# Shaping a nanobody against ribosomal protein eL31

A tryptophan on a helix, offering its broad indole ring to a binder, is the most distinctive residue of this site. The target is large ribosomal subunit protein eL31 from Euryarchaeota, and the binder is a nanobody. Every structure and binding outcome here is computed, not measured.

Target sequence: MVEEENIYIIPLRKTVLKIPKWERSKAAMKEIRRFIARHNHTEEDKVFLSRSINQKIWEKGAERPPSAIRVRTIRSEDGEVDAELVAD

Starting nanobody: EVQLVESGGGLVQAGGSLRLSCAASGFTISNAVLTWYRQAPGKEREWVAAILDDGRTDYADSVKGRFTISRDNSKNTVYLQMNSLKPEDTAVYYCNVFKSFGSRYPYDYWGQGTQVTVSS

Numbering runs sequentially along each chain and follows no antibody scheme. In the starting model, that tryptophan, target W58, meets binder V33, T35, L52 and F98. The nanobody's framework covers target W22, while its CDR3 loop reaches from target K26, K30 and R33 to the strand around L49. Each mutant is built on and compared with the parent sequence, meaning the best design so far.

## 1. S103T

Problem: What does S103T, which adds a methyl group in CDR3, do?

Solution: Predicted binding is stronger. Serine and threonine make the same backbone hydrogen bond to target R33. Binder P106 now rests against R33, while binder L52 leaves target Q55. The branched threonine may favor a useful loop shape. S103T joins the parent sequence.

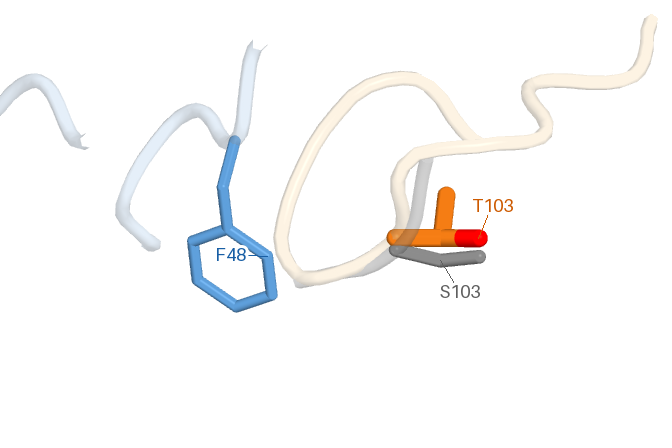
S103T beside target F48, with the old side chain gray, the new one orange and the target blue. Dashes in these pictures mark polar contacts in a single prediction; the description keeps to bonds found in a majority of the models.

## 2. D54N

Problem: How does the design respond when D54N removes a charge from CDR2?

Solution: Predicted binding is essentially unchanged. The aspartate's hydrogen bond to target Q55 disappears and asparagine finds no lasting partner. Binder R56 gains a hydrogen bond to the backbone of target E59, which may compensate. The mutation is not kept.

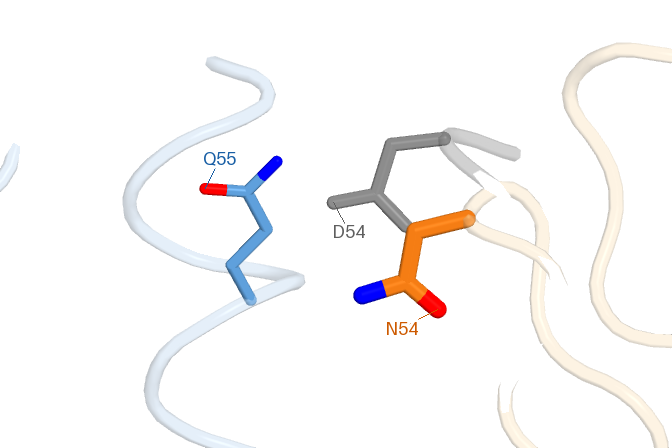
D54N with target Q55.

## 3. Y105F and D108G

Problem: What happens when CDR3 takes Y105F and D108G together?

Solution: Predicted affinity is far lower. Binder position 105 loses a faint contact with target D45, and glycine cannot replace the salt bridges from D108 to target K26 and K30. Binder Y37 also lets go of target W22. The lost charge pairing is the likelier cause, though this mutant alone cannot separate the mutations. Neither is kept.

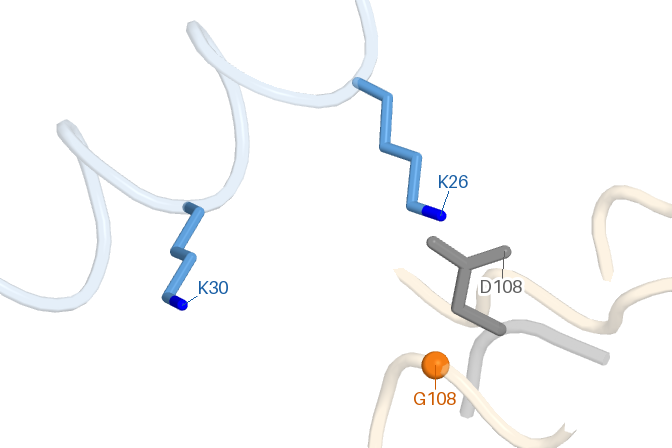
D108G with target K26 and K30.

## 4. F98R

Problem: What follows from F98R, which trades a CDR3 ring for a positive charge?

Solution: The mutant comes out far behind in the prediction. Phenylalanine lies against target K26, M29 and W58. Arginine keeps only K26, placing two positive charges together, and binder Y37 and E44 lose target W22. This patch appears to suit an uncharged, hydrophobic side chain.

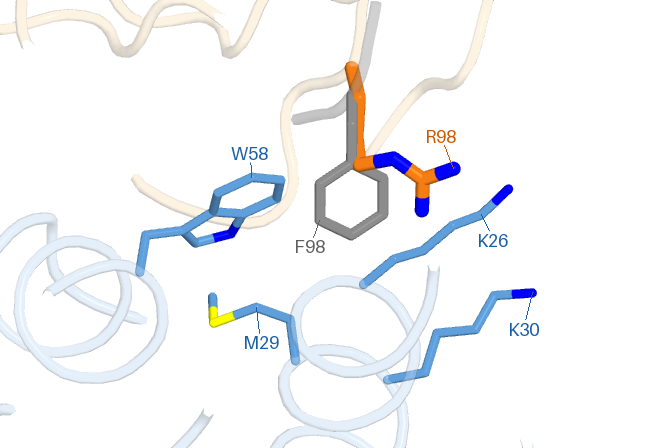
F98R among target K26, M29, K30 and W58.

## 5. Y105F

Problem: What does Y105F do by itself?

Solution: Predicted binding stays about the same. Tyrosine only grazes target D45, and phenylalanine sits more fully against it, to no clear benefit. The hydroxyl seems dispensable, which points to D108G as the source of the loss in mutant 3. The parent sequence keeps Y105.

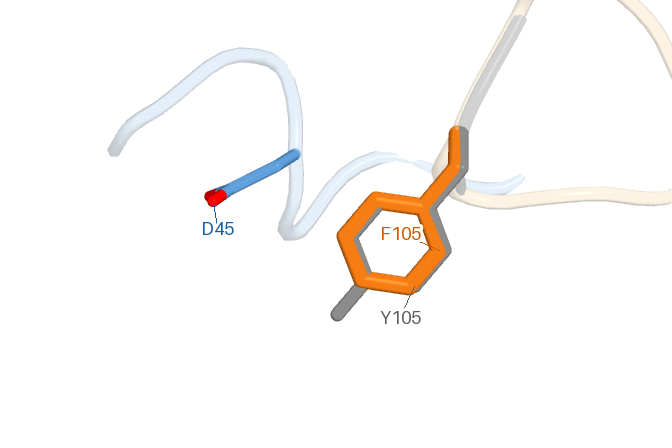
Y105F with target D45.

## 6. F101L

Problem: How does F101L, a smaller hydrophobic residue in CDR3, compare?

Solution: Predicted binding is weaker. The ring spans target L49, S50, R51 and N54, whereas leucine reaches only N54. A new hydrogen bond from binder S100 to target R33 does not make up the difference. Covering this surface probably takes the breadth of a ring.

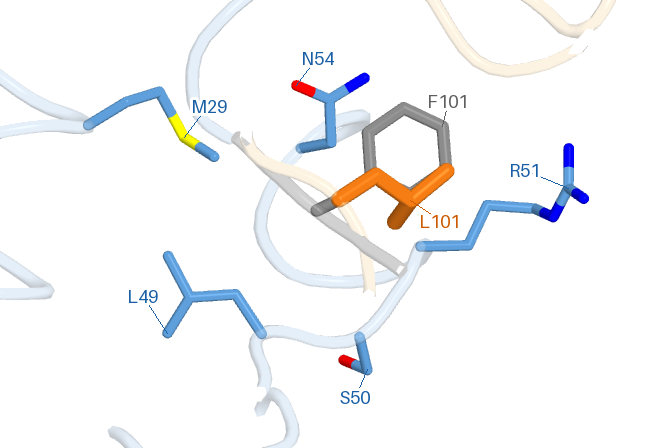
F101L with target M29, L49, S50, R51 and N54.

## 7. V33F

Problem: What is the effect of V33F, which enlarges a CDR1 side chain facing target W58?

Solution: Predicted affinity is higher. Phenylalanine keeps valine's contact with W58 and extends to target A62. Binder W47, L52 and D53 gain contacts with target W22, G61 and N54, respectively, although other framework contacts with W22 are lost. The larger ring plausibly fills the space beside W58 better. V33F is carried forward with S103T.

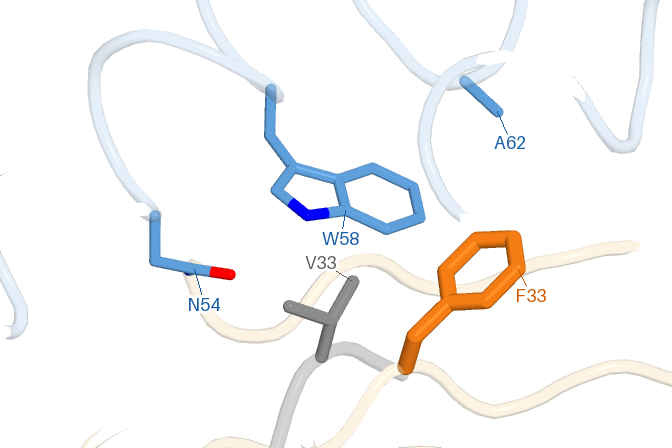
V33F with target N54, W58 and A62.

## 8. D54N

Problem: How does D54N fare now that the parent sequence carries F33?

Solution: Predicted binding is greatly reduced. Binder D54 has no stable target contact here, and asparagine merely brushes target R51. Binder D53 gains a salt bridge to R51, while binder F33 and L52 lose target A62 and G61. These shifts do not readily explain so large a drop. A mutation that is neutral in one background can be costly in another.

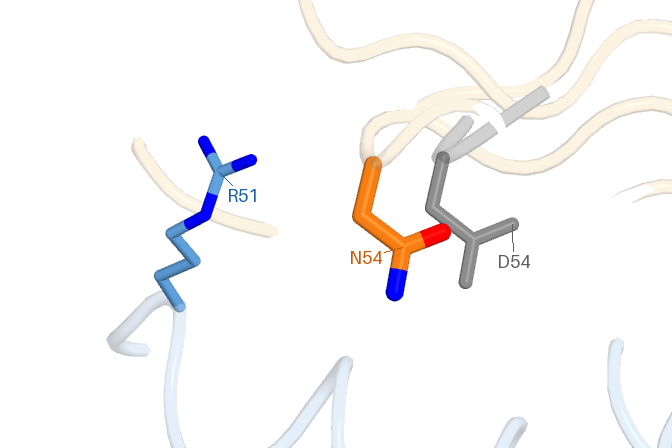
D54N with target R51.

## 9. R104F

Problem: What does R104F, an aromatic replacement for the CDR3 arginine, bring?

Solution: Predicted binding is much weaker. Arginine forms salt bridges with target E80 and D82, hydrogen bonds to the backbone of K46 and V81, and lies along K46, F48 and E80. Phenylalanine retains only a glancing contact with F48. This acidic patch seems to call for a long, positive hydrogen-bond donor.

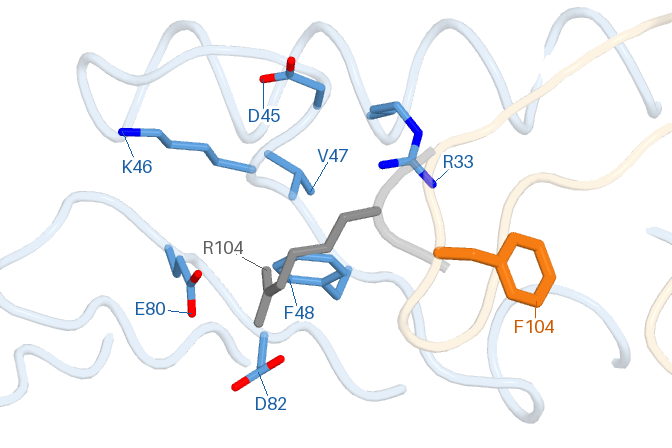
R104F with target R33, D45, K46, V47, F48, E80 and D82.

## 10. D108V

Problem: What happens when D108V puts a branched, nonpolar residue late in CDR3?

Solution: This mutant falls far behind in the prediction. Aspartate pairs with target K26 and K30, which valine cannot do. The mutant cannot be placed reliably on the target, so its contacts are unknown, but the result fits a need for those salt bridges.

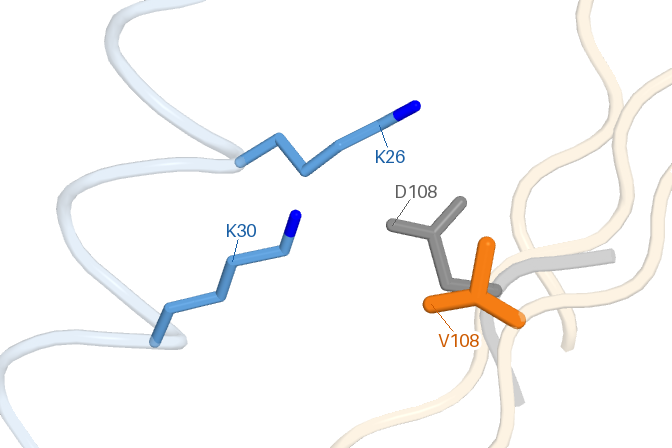
D108V with target K26 and K30.

## 11. N31M

Problem: How does N31M, a longer and less polar side chain in CDR1, perform?

Solution: Predicted affinity is about level. Asparagine skims target R51, and methionine settles against it. Extra contact with a flexible, charged side chain may be worth little, and N31 stays.

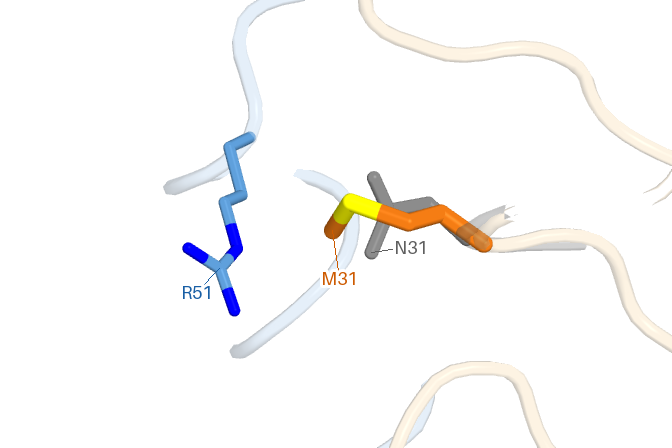
N31M with target R51.

## 12. F98Y and S100V

Problem: What comes of combining F98Y and S100V in CDR3?

Solution: Predicted binding is sharply reduced. In the parent sequence, F98 nestles among target K26, M29, K30 and W58, while S100 touches M29 and hydrogen bonds to R33. The mutant has no dependable modelled placement. Adding a hydroxyl at 98 or removing one at 100 could be responsible, and the two cannot be told apart.

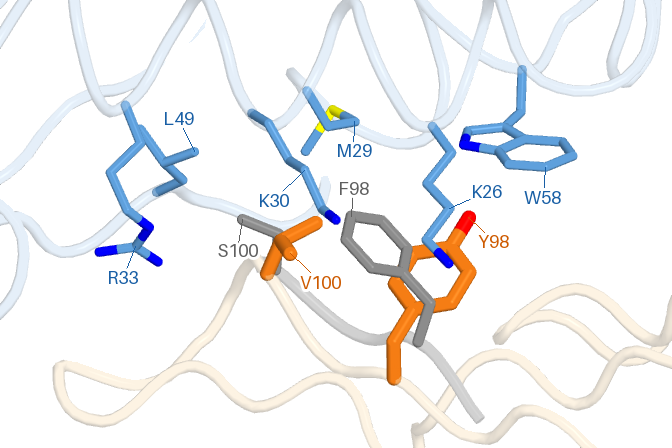
F98Y and S100V with target K26, M29, K30, R33, L49 and W58.

## 13. D53K

Problem: What does reversing a CDR2 charge with D53K do?

Solution: Predicted affinity is much lower. Aspartate hydrogen bonds to target N54. Lysine gives up that bond and brings its positive charge near target R51, so repulsion probably adds to the loss.

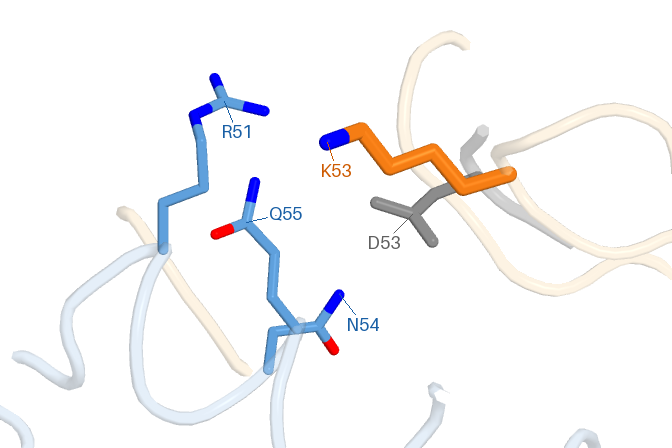
D53K with target R51, N54 and Q55.

## 14. D108E

Problem: How does D108E, the same charge on a longer side chain, compare?

Solution: Predicted binding is far weaker. Glutamate still forms salt bridges with target K26 and K30, and binder D53 gains one with target R51. However, binder Y37, L52 and F98 lose target W22, G61 and W58, respectively. The extra methylene may shift the nanobody as the charges pair, suggesting that length matters here as well as charge.

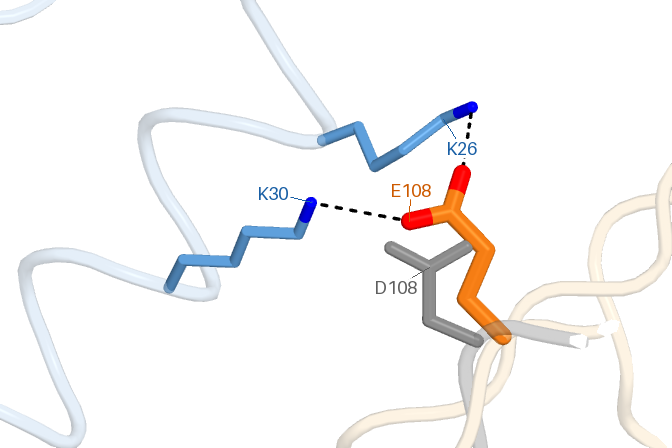
D108E with target K26 and K30.

## 15. F98I and D108L

Problem: What happens when F98I and D108L make both CDR3 positions aliphatic?

Solution: The pair comes out far behind in the prediction. It removes both the ring that meets target K26, M29, K30 and W58 and the carboxylate that pairs with those lysines. No trustworthy model of the complex emerges. Given the earlier mutants at 108, D108L might be enough to explain this, so the effect of F98I remains unknown.

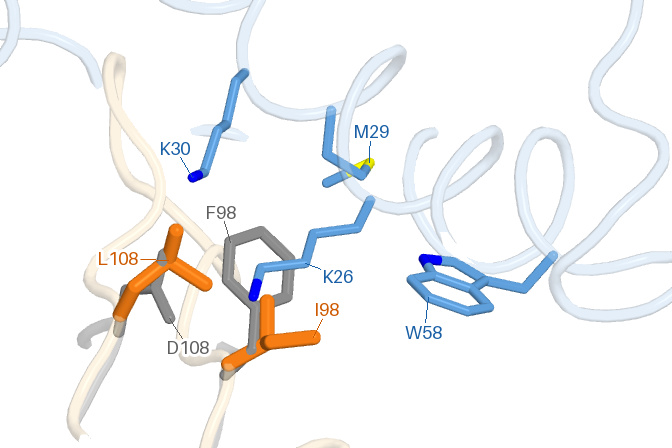
F98I and D108L, laid onto the earlier design's pose, with target K26, M29, K30 and W58.

## 16. G102E

Problem: What does G102E, which gives a CDR3 glycine an acidic side chain, change?

Solution: Predicted binding is effectively unchanged. The backbone-to-backbone hydrogen bond with target L49 persists, and glutamate adds contact with target F48 and a salt bridge to R51. The cost of stripping water from the charge, or of losing glycine's freedom of shape, may cancel these gains. G102 stays.

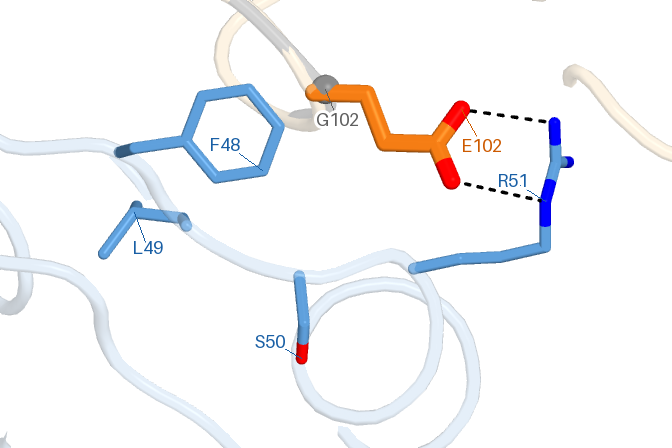
G102E with target F48, L49, S50 and R51.

## 17. L34M and D58N

Problem: How do L34M in CDR1 and D58N in CDR2 act together?

Solution: Predicted binding is improved. Binder D58 sits near the like charge of target E63, whereas neutral N58 hydrogen bonds to the backbone of target W58 and rests on G61. Neighboring contacts around target W22 and W58 rearrange, and binder F33 loses target A62. Neither residue at binder position 34 holds a target contact. Relief of repulsion is a plausible reason, but an indirect effect of M34 cannot be excluded. Both mutations enter the parent sequence.

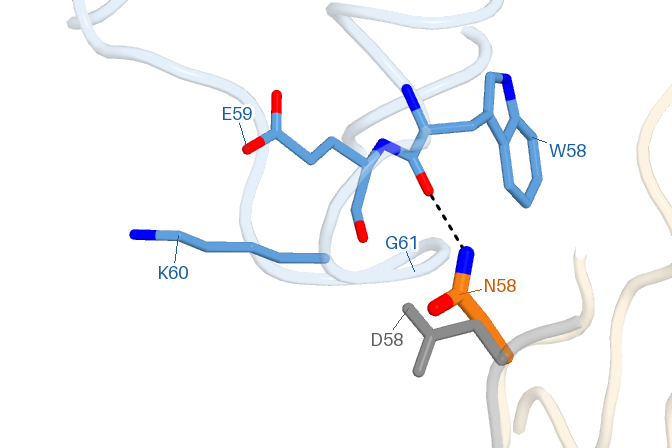
D58N, with the old binder laid onto the new pose, beside target W58, E59, K60 and G61.

## 18. L52T

Problem: What follows from L52T, a shorter and more polar residue in CDR2?

Solution: Predicted affinity is far lower. Leucine leans on target Q55, while threonine makes no lasting contact. Binder D53 also loses its hydrogen bond to Q55, and binder A50 parts from target W58. Leucine's bulk probably helps seat CDR2 against this helix, and it stays.

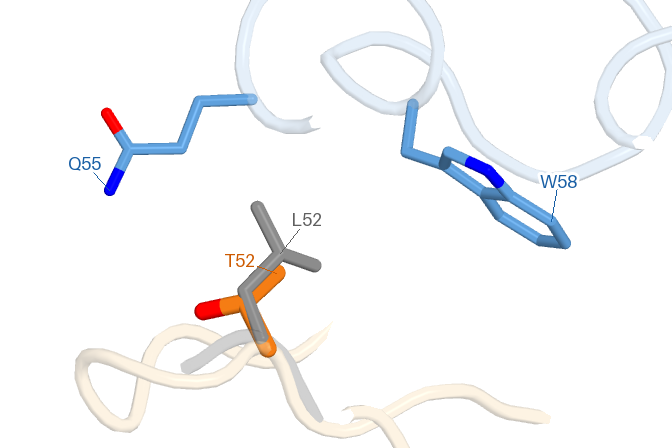
L52T with target Q55 and W58.

## The resulting design

The best design is mutant 17, which carries V33F, L34M, D58N and S103T. Its predicted binding is much stronger than that of the starting nanobody, and its interface is modelled with confidence.

Final sequence: EVQLVESGGGLVQAGGSLRLSCAASGFTISNAFMTWYRQAPGKEREWVAAILDDGRTNYADSVKGRFTISRDNSKNTVYLQMNSLKPEDTAVYYCNVFKSFGTRYPYDYWGQGTQVTVSS

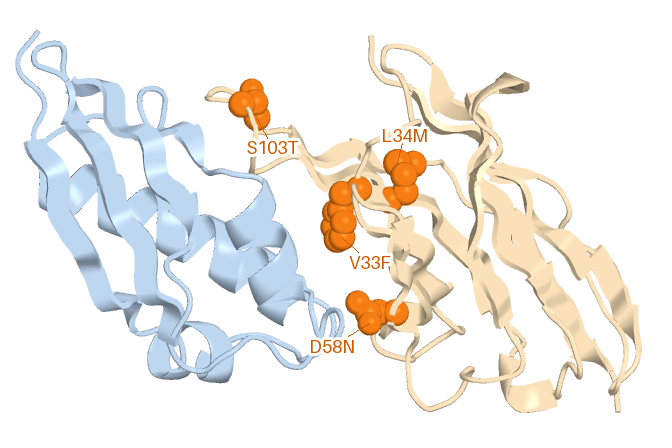
The whole final complex, with the target pale blue, the binder pale orange and the side chains that differ from the start as orange spheres.

## What this target wants from a binder

In CDR3, the predictions favor phenylalanine at 98, against target K26, M29 and K30, and at 101, across target L49, R51 and N54. They also favor matched charges: a short aspartate at 108 facing the target's lysines, and arginine at 104 facing target E80. The loop's backbone hydrogen bonds to target L49 and R33, with threonine preferred to serine at binder position 103.

Around target W58 and Q55, the predictions favor an aromatic ring at binder position 33, leucine's bulk at 52 and aspartate at 53. A neutral asparagine at binder position 58 is favored too, though it is tested only alongside M34. Framework residues Y37, E44, R45 and W110 cover target W22, but no mutant tests them directly.

The changes to avoid, by these predictions, are positive charges beside target K26 or R51, smaller side chains at binder positions 52 and 101, a ring in place of R104, and replacement of D108, even by glutamate. Binder D54 is best retained once F33 is present. Added contacts at binder positions 31, 102 and 105 bring no clear predicted gain.